# Side-chain edits in a minibinder against profilin

A binder for this site on eukaryotic profilin, an actin-binding protein, faced a mixed chemical problem. Aromatic side chains lay close to charged groups and exposed backbone. Covering a ring releases water favorably, whereas covering a polar group costs energy unless its hydrogen bonds are replaced.

Target sequence: MSWQTYVDTNLVGTGTVTAAGIYDLQGNPWAYSAGFAAQVAEVAAVSGHFAAPSGLAATGATVAGVKYMFVRGEENADIYVKKGAEGVVFYRCNTCIIVGYHNDKIQPGQCSATVAKLGDFLKESGI

Starting minibinder: MSREARELFDEIEEIYREAEESGEGITFMQFIELSRLVHRLEKLGVLDREAIELMRRLLIEFARSGGERVDREKVERLRELLRRSRRRN

Folding the sequences together gives this model.
């Protein structure tokens, strides 16, 4: 078992997340799905906004070179950004961030629920 | 000590026994389950400070390694501290 197994099985394999990864709080990857090109600096920038997510309203967030608009965020919990019918959920655990991208065939709530389920489990485990 | 706490301590010992029987030490999944059980015991107020602090150090090391390393010496020390906490409750 590994972090890659969580990404492939508990995130992408559910059919409710198109691409995903798990990153430390500095944006370094622990694992990510094939082809998910989120960059260290992109994840780090969003990580820096968890204390005050509304700051992303001014800048948006870039993920894999694509710019998304801020929709909502809860302090030190989660952040959702979107571009049209696509979106990205960032879920903060104690030591890592779960990132889930959904395409236009997946509803935001499906993606966010799947990401939060894993995130809640990792947080309960002290991760 | 509550029934819940006793059951959590028993589950922790089972993880350690399985790791001993396998000869491969605590695996990635066993460490995650161990951490979960320890944090539940912490919330019940039955762990001493030394056990809590060691668990935190283990988690930091585990996170920095991307889940690749579980320090065997510290994991065995944790077992002893958990047994001590159990006796004191």
């Amino acid at each position: 078992m590994s972090w890659q197994t969580y990404v492939d099985t508990n995130l992408v394999g559910t059919g409710t997340v198109t691409a995903a990864g798990i990153y430390d709080l500095q944006g370094n990857p622990w694992a990510y799905s094939a082809g998910f090109a989120a960059q260290v600096a992109e994840v780090a920038a969003v990580s820096g906004h968890f204390a005050a997510p509304s700051g992303l309203a001014a800048t948006g967030a870039t993920v894999a070179g694509v710019k998304y608009m801020f929709v909502r965020g809860e302090e030190n919990a989660d952040i959702y950004v979107k571009k049209g019918a696509e979106g990205v959920v960032f879920y903060r655990c104690n030591t890592c961030i779960i990132v889930g991208y959904h395409n236009d065939k997946i509803q935001p709530g499906q993606c966010s629920a799947t990401v939060a389920k894993l995130g809640d489990f990792l947080k309960e485990s002290g991760i | 000590m509550s029934r819940e706490a006793r059951e959590l301590f028993d589950e922790i010992e089972e993880i350690y026994r399985e790791a001993e029987e396998s000869g491969e030490g605590i695996t990635f999944m066993q460490f995650i389950e161990l951490s979960r059980l320890v944090h539940r015991l912490e919330k019940l107020g039955v762990l001493d400070r030394e056990a809590i602090e060691l668990m935190r150090r283990l988690l930091i090391e585990f996170a920095r390694s991307g889940g690749e390393r579980v320090d065997r010496e510290k994991v065995e020390r944790l077992r002893e501290l958990l047994r001590r906490s159990r006796r004191r409750n």

All structures and binding changes described here were computed, and none was measured in a laboratory.

The 89-residue binder initially met profilin mainly through its second and third helices. Binder Phe28 lay against the target's N-terminal residues, and binder Ser35 reached the backbone near its C-terminus. Each design was made from the best one so far, called the parent, and compared with it.

1. What L59I did was greatly boost predicted binding. In binder helix 3, Leu59 had rested on target Gly126, whereas isoleucine only grazed target Thr95, Gly126 and Ile127. Elsewhere, binder His39 gained contact with target Ser125 and binder Lys43 formed a salt bridge with target Glu124, while binder Gly66 lost its backbone hydrogen bond to target Trp3. Isoleucine branches nearer the backbone than leucine, which may have seated the helices better. The edit was carried forward.

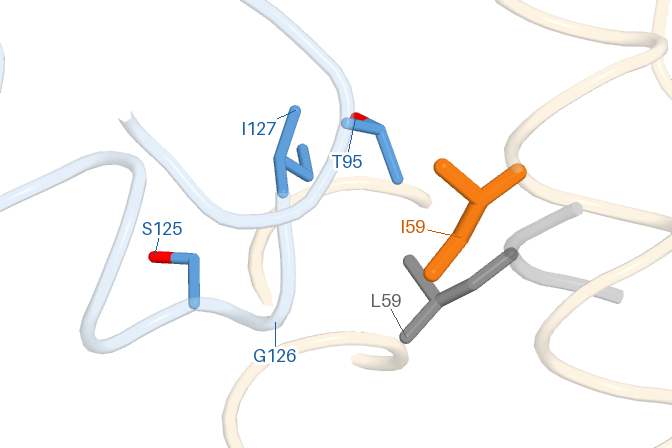
L59I beside target Thr95, Gly126 and Ile127, with the old side chain gray, the new one orange and target residues blue. These views use one predicted model apiece and draw its polar contacts as dashes; some don't hold up in repeat predictions, and the text doesn't count them.

2. A63Y left the design a far weaker binder in the prediction. Ala63, in helix 3, had set its methyl group against target Trp30, and the tyrosine variant could not be placed reliably on profilin. A phenol ring probably needed more room than was available.

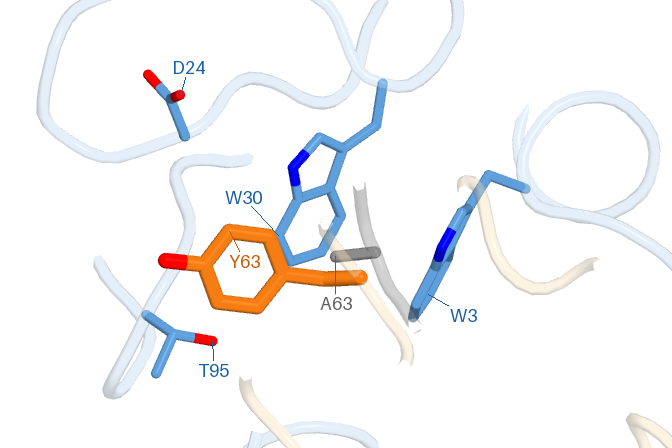
A63Y with target Trp3, Asp24, Trp30 and Thr95.

3. Following F28Y/M29L/F62Y, the binder was expected to hold profilin much less tightly. In the parent, Phe28 had covered target Met1, Ser2, Trp3 and Tyr6, while binder Met29 touched target Met1 and binder Phe62 touched target Trp3. No dependable complex emerged. Burying a hydroxyl at position 28 may have been costly, but the three edits could not be separated.

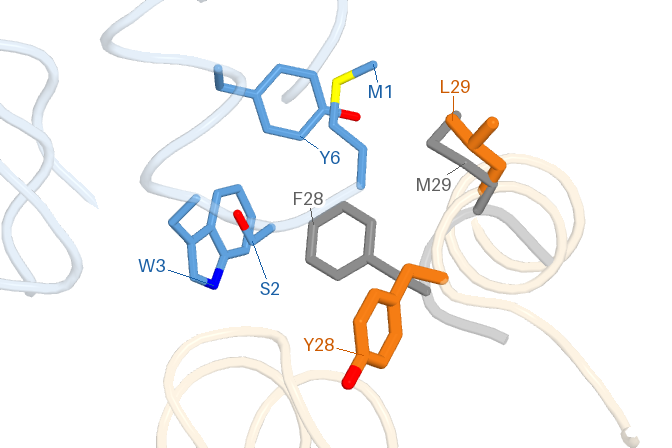
F28Y/M29L with target Met1, Ser2, Trp3 and Tyr6.

4. With A63M, computed affinity worsened sharply. Alanine had touched only target Trp30; methionine lay against target Trp3, Trp30 and Ile127 and made a backbone hydrogen bond to that same Trp30. Binder Lys43, meanwhile, lost its salt bridge. The added contacts brought no net benefit, perhaps because the longer side chain disturbed the fit of the helix.

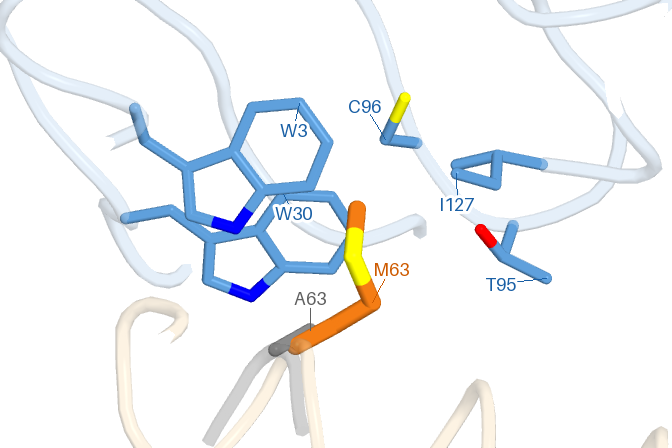
A63M with target Trp3, Trp30 and Ile127.

5. Relative to the parent, F28I made the modelled interaction far weaker. The ring in helix 2 had spanned the target's N-terminal patch, including Trp3 and Tyr6, and without it the binder's placement became uncertain. Since isoleucine is also hydrophobic, the ring's breadth and flatness probably mattered.

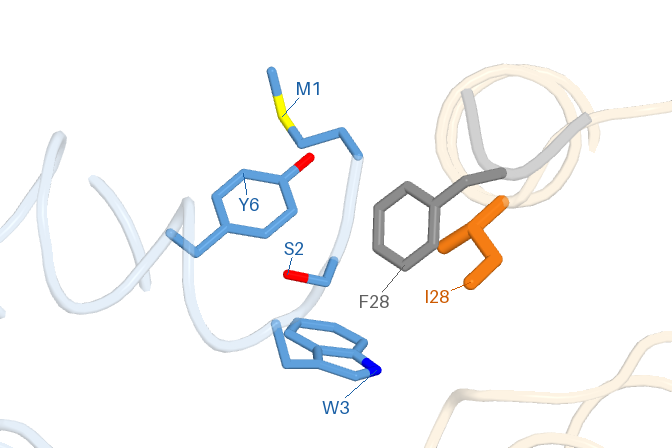
F28I with target Met1, Ser2, Trp3 and Tyr6.

6. What R56L did, essentially, was leave predicted binding as it was. Arg56 in helix 3 had brushed target Asn94 and Thr95, and leucine brushed only the latter. Binder Arg36 gained a hydrogen bond between its backbone and that of target Ser125, while binder His39 and Lys43 lost their contacts with target Glu124. Either these changes balanced or they mattered little. The parent was retained.

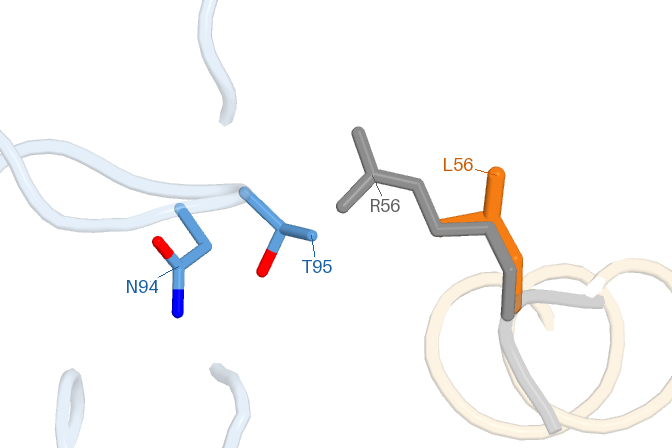
R56L with target Asn94 and Thr95.

7. F28V/H39N/F62I left a much weaker predicted binder, with no trustworthy bound arrangement. It removed the rings of Phe28 and Phe62 from target Trp3, and that of binder His39 from target Glu124, Ser125 and Gly126. Design 5 suggested that losing Phe28 could have been enough, so the other edits could not be judged.

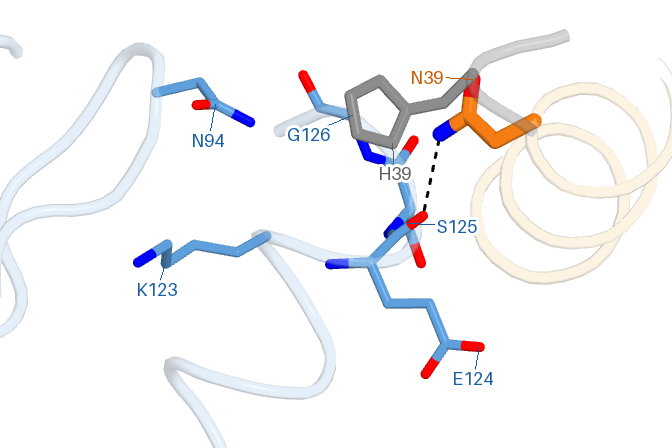
H39N with target Glu124, Ser125 and Gly126.

8. Following S35A, the binder was predicted to bind less tightly. Ser35 in helix 2 had hydrogen-bonded to the backbone of target Ser125, which alanine merely grazed. Because the edit removed only a hydroxyl, that bond was the likely source of the difference.

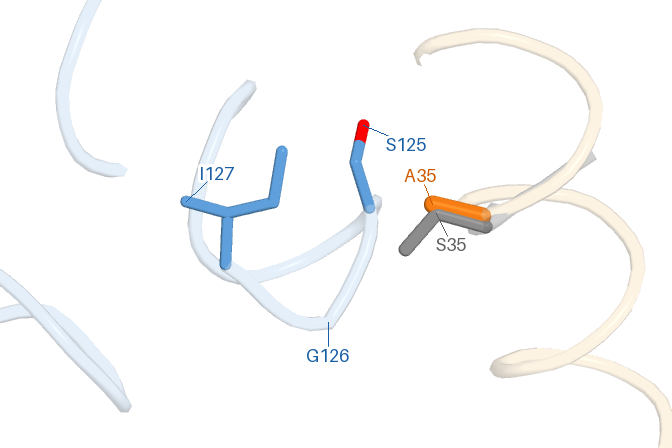
S35A with target Ser125, Gly126 and Ile127.

9. With R40P, modelled affinity fell steeply. Neither residue made lasting contact with profilin, but binder His39 and Lys43 lost their hold on target Glu124. Those losses had been tolerated in design 6, so the likelier cause was distortion of helix 2 by proline, which lacks the amide hydrogen needed within a helix.

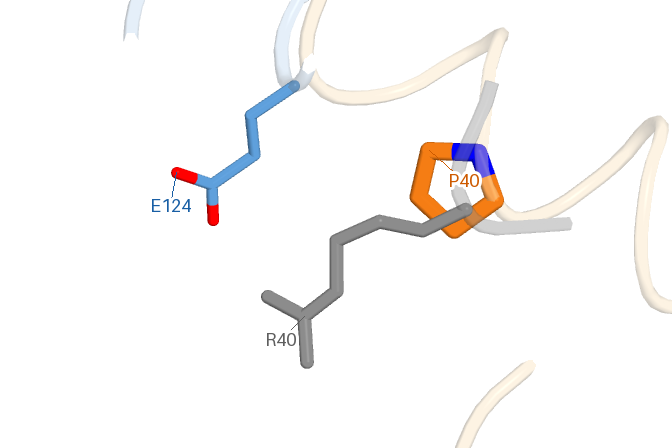
R40P with target Glu124.

10. Relative to the parent, R56M/F62V/A63L made the predicted interaction much weaker. These helix 3 positions had faced target Asn94 and Thr95, Trp3, and Trp30, respectively, and their new contacts could not be established. A bulky leucine at 63 fitted the pattern of designs 2 and 4, although its effect was not isolated.

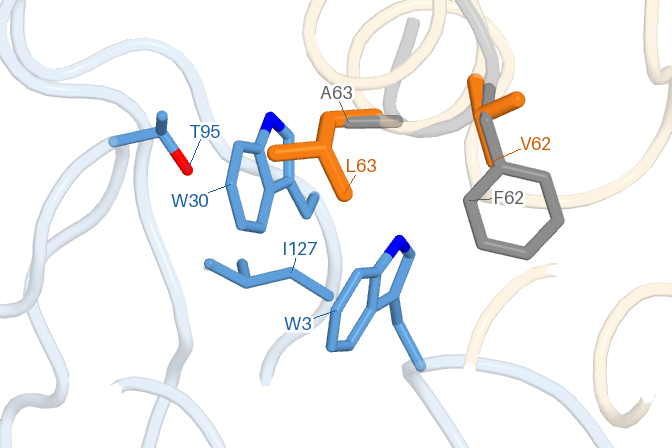
F62V/A63L with target Trp3, Trp30, Thr95 and Ile127.

11. What I32Y/H39W/R56V did was severely reduce predicted binding. Ile32 had nestled against target Trp3 and Phe121, binder His39 had lain along the target's C-terminal stretch, and binder Arg56 had made only light contact. The variant found no convincing position on profilin. Two enlarged side chains may have crowded the face of helix 2, but no single edit could be blamed.

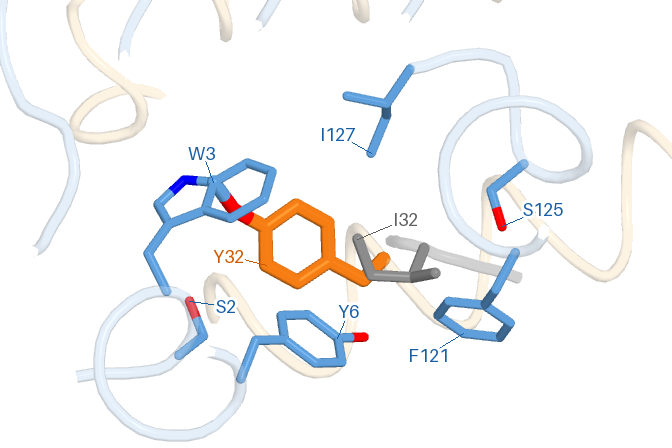
I32Y with target Trp3, Tyr6, Phe121 and Ser125.

12. S35K left the design a far weaker binder by computation. The hydroxyl that had bonded to the backbone of target Ser125 gave way to a long, charged chain, and no reliable complex was obtained. Lysine can donate hydrogen bonds, but was probably too long for this spot, which would explain why it fared worse than alanine.

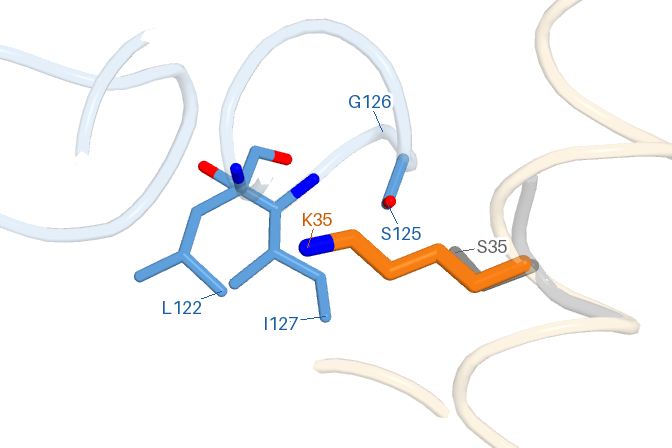
S35K, laid onto the parent's pose, with target Leu122, Ser125, Gly126 and Ile127.

13. Following A63G, the binder was predicted to bind far more tightly. Alanine had pressed on target Trp30, whereas glycine only skimmed target Trp3 and Trp30. Binder Arg36 gained a backbone-to-backbone hydrogen bond with target Ser125, and binder Arg56 settled against target Thr95. Glycine usually destabilizes a helix, but here removing the methyl group apparently allowed a closer fit, consistent with the losses seen with larger residues. This design became the parent.

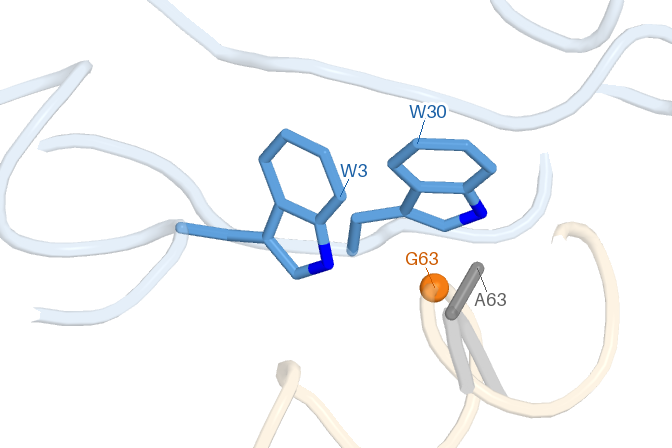
A63G with target Trp3 and Trp30.

14. With F28Q/R36L/I59V, expected affinity worsened greatly, and the bound geometry was unresolved. A polar amide replaced the ring on the target's N-terminal patch, leucine replaced the arginine lying on target Ser125, and valine shortened the side chain that now rested on target Thr95 and Ile127. Losing Phe28 was again a plausible cause, though all three edits may have contributed.

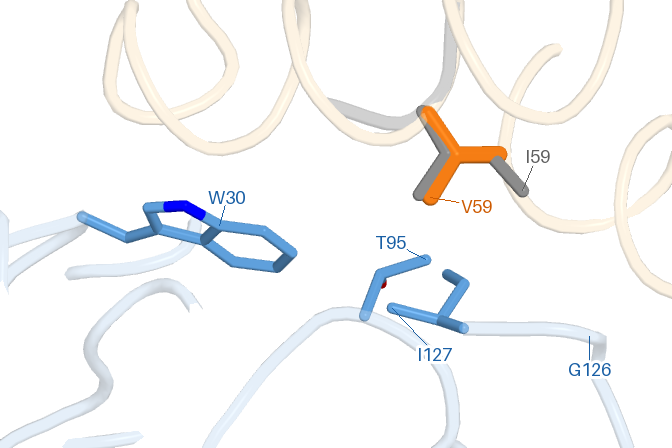
I59V, laid onto the parent's pose, with target Trp30, Thr95, Gly126 and Ile127.

15. Relative to the parent, V75A made the computed interaction neither appreciably stronger nor weaker. Position 75 lay in helix 4 and had no persistent target contact with either side chain. Trimming it apparently left the binding face intact, and the parent was kept.

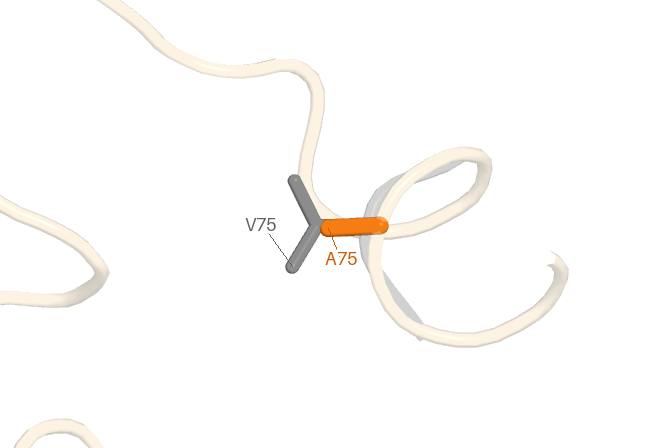
V75A, with no target residue near enough to be drawn.

16. What F62Y did was leave predicted binding about where it had been. Phenylalanine had leaned on target Trp3, while tyrosine made only glancing contact, suggesting that close ring packing here was dispensable. This also pointed toward the other two edits in design 3, although that design had a different parent. The edit was not adopted.

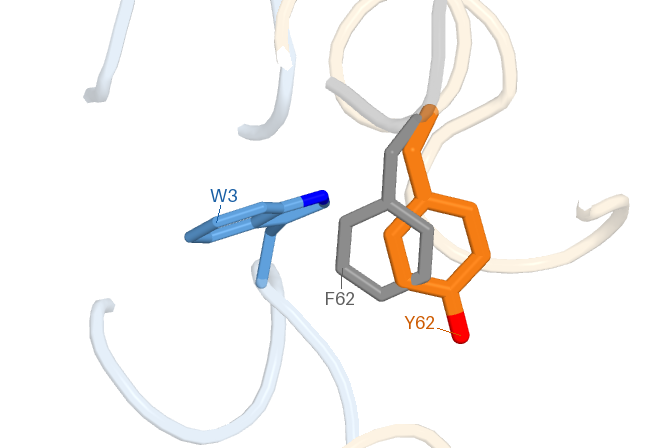
F62Y with target Trp3.

17. I26F left the design about an equally good binder in the model. Neither side chain at this binder loop position engaged profilin consistently, so the added ring presumably found nothing to cover. The parent stayed unchanged.

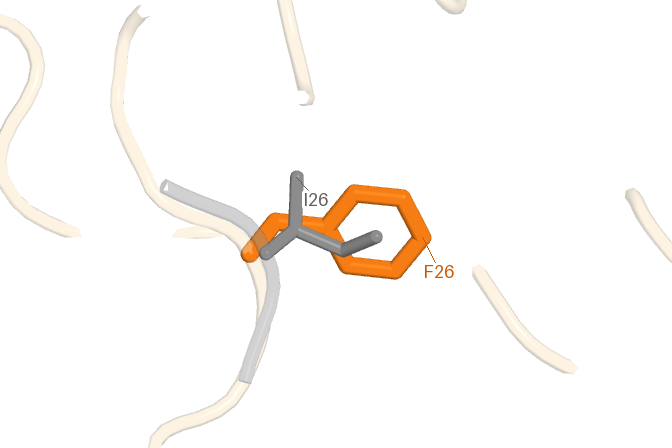
I26F, with no target residue close enough to be shown.

18. Following F62N/R64S/V75A, the binder was expected to bind more tightly. Asn62 replaced ring packing with a hydrogen bond to target Trp3, and binder Gly66 gained a backbone-to-backbone bond with the same residue. Binder Arg64, in helix 3, had formed a salt bridge with target Asp24 and touched target Asn28; serine only brushed target Trp30. Binder Ala75 still made no steady contact. The new hydrogen bonds may have outweighed the lost contacts. V75A alone had been neutral, but the effects of the other two edits could not be separated. All three were kept.

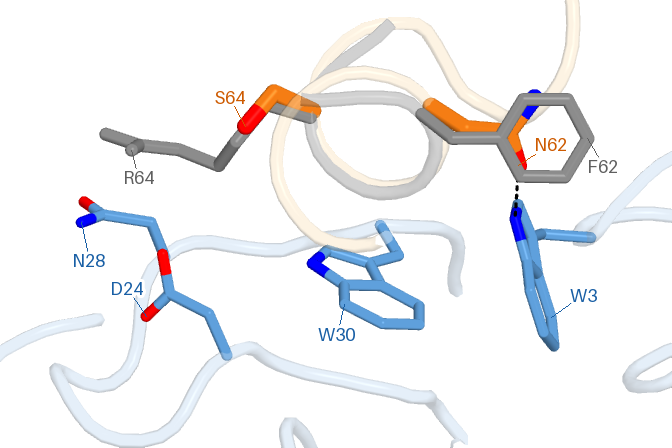
F62N/R64S with target Trp3, Asp24, Asn28 and Trp30.

The best design overall was design 18, which carried L59I/F62N/A63G/R64S/V75A. Its interface was modelled with confidence, and its predicted binding was far better than that of the start.

Final sequence: MSREARELFDEIEEIYREAEESGEGITFMQFIELSRLVHRLEKLGVLDREAIELMRRLIIENGSSGGERVDREKAERLRELLRRSRRRN

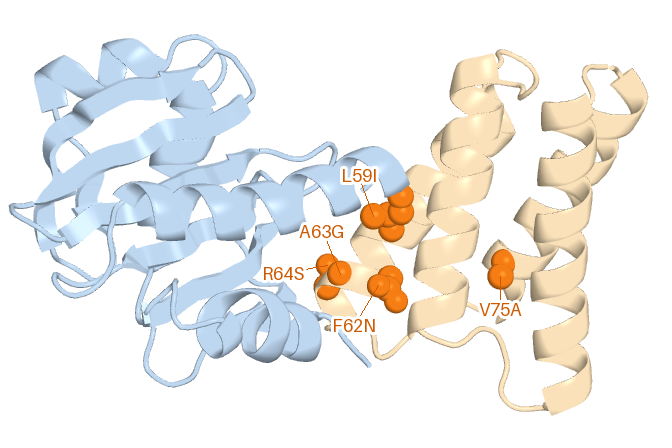
The final complex, with profilin pale blue, the binder pale orange and side chains that differ from the start as orange spheres.

The predictions favored a binder that covered profilin's aromatic residues while staying close enough to bond with its backbone. On helix 2, this meant a flat, nonpolar ring at 28 against target Trp3 and Tyr6, and a small hydroxyl side chain at 35 for the backbone of target Ser125. Binder Met29, Ile32, Arg36 and His39 completed that face, although none was edited alone. On helix 3, they favored isoleucine at 59 against target Thr95 and Ile127, and glycine at 63 opposite target Trp30. Binder position 62 needed no ring: asparagine bonded to target Trp3 was favored in combination with binder Ser64. The predictions argued against bulk at 63, replacing Phe28, removing the hydroxyl or adding a long chain at 35, and placing proline within helix 2.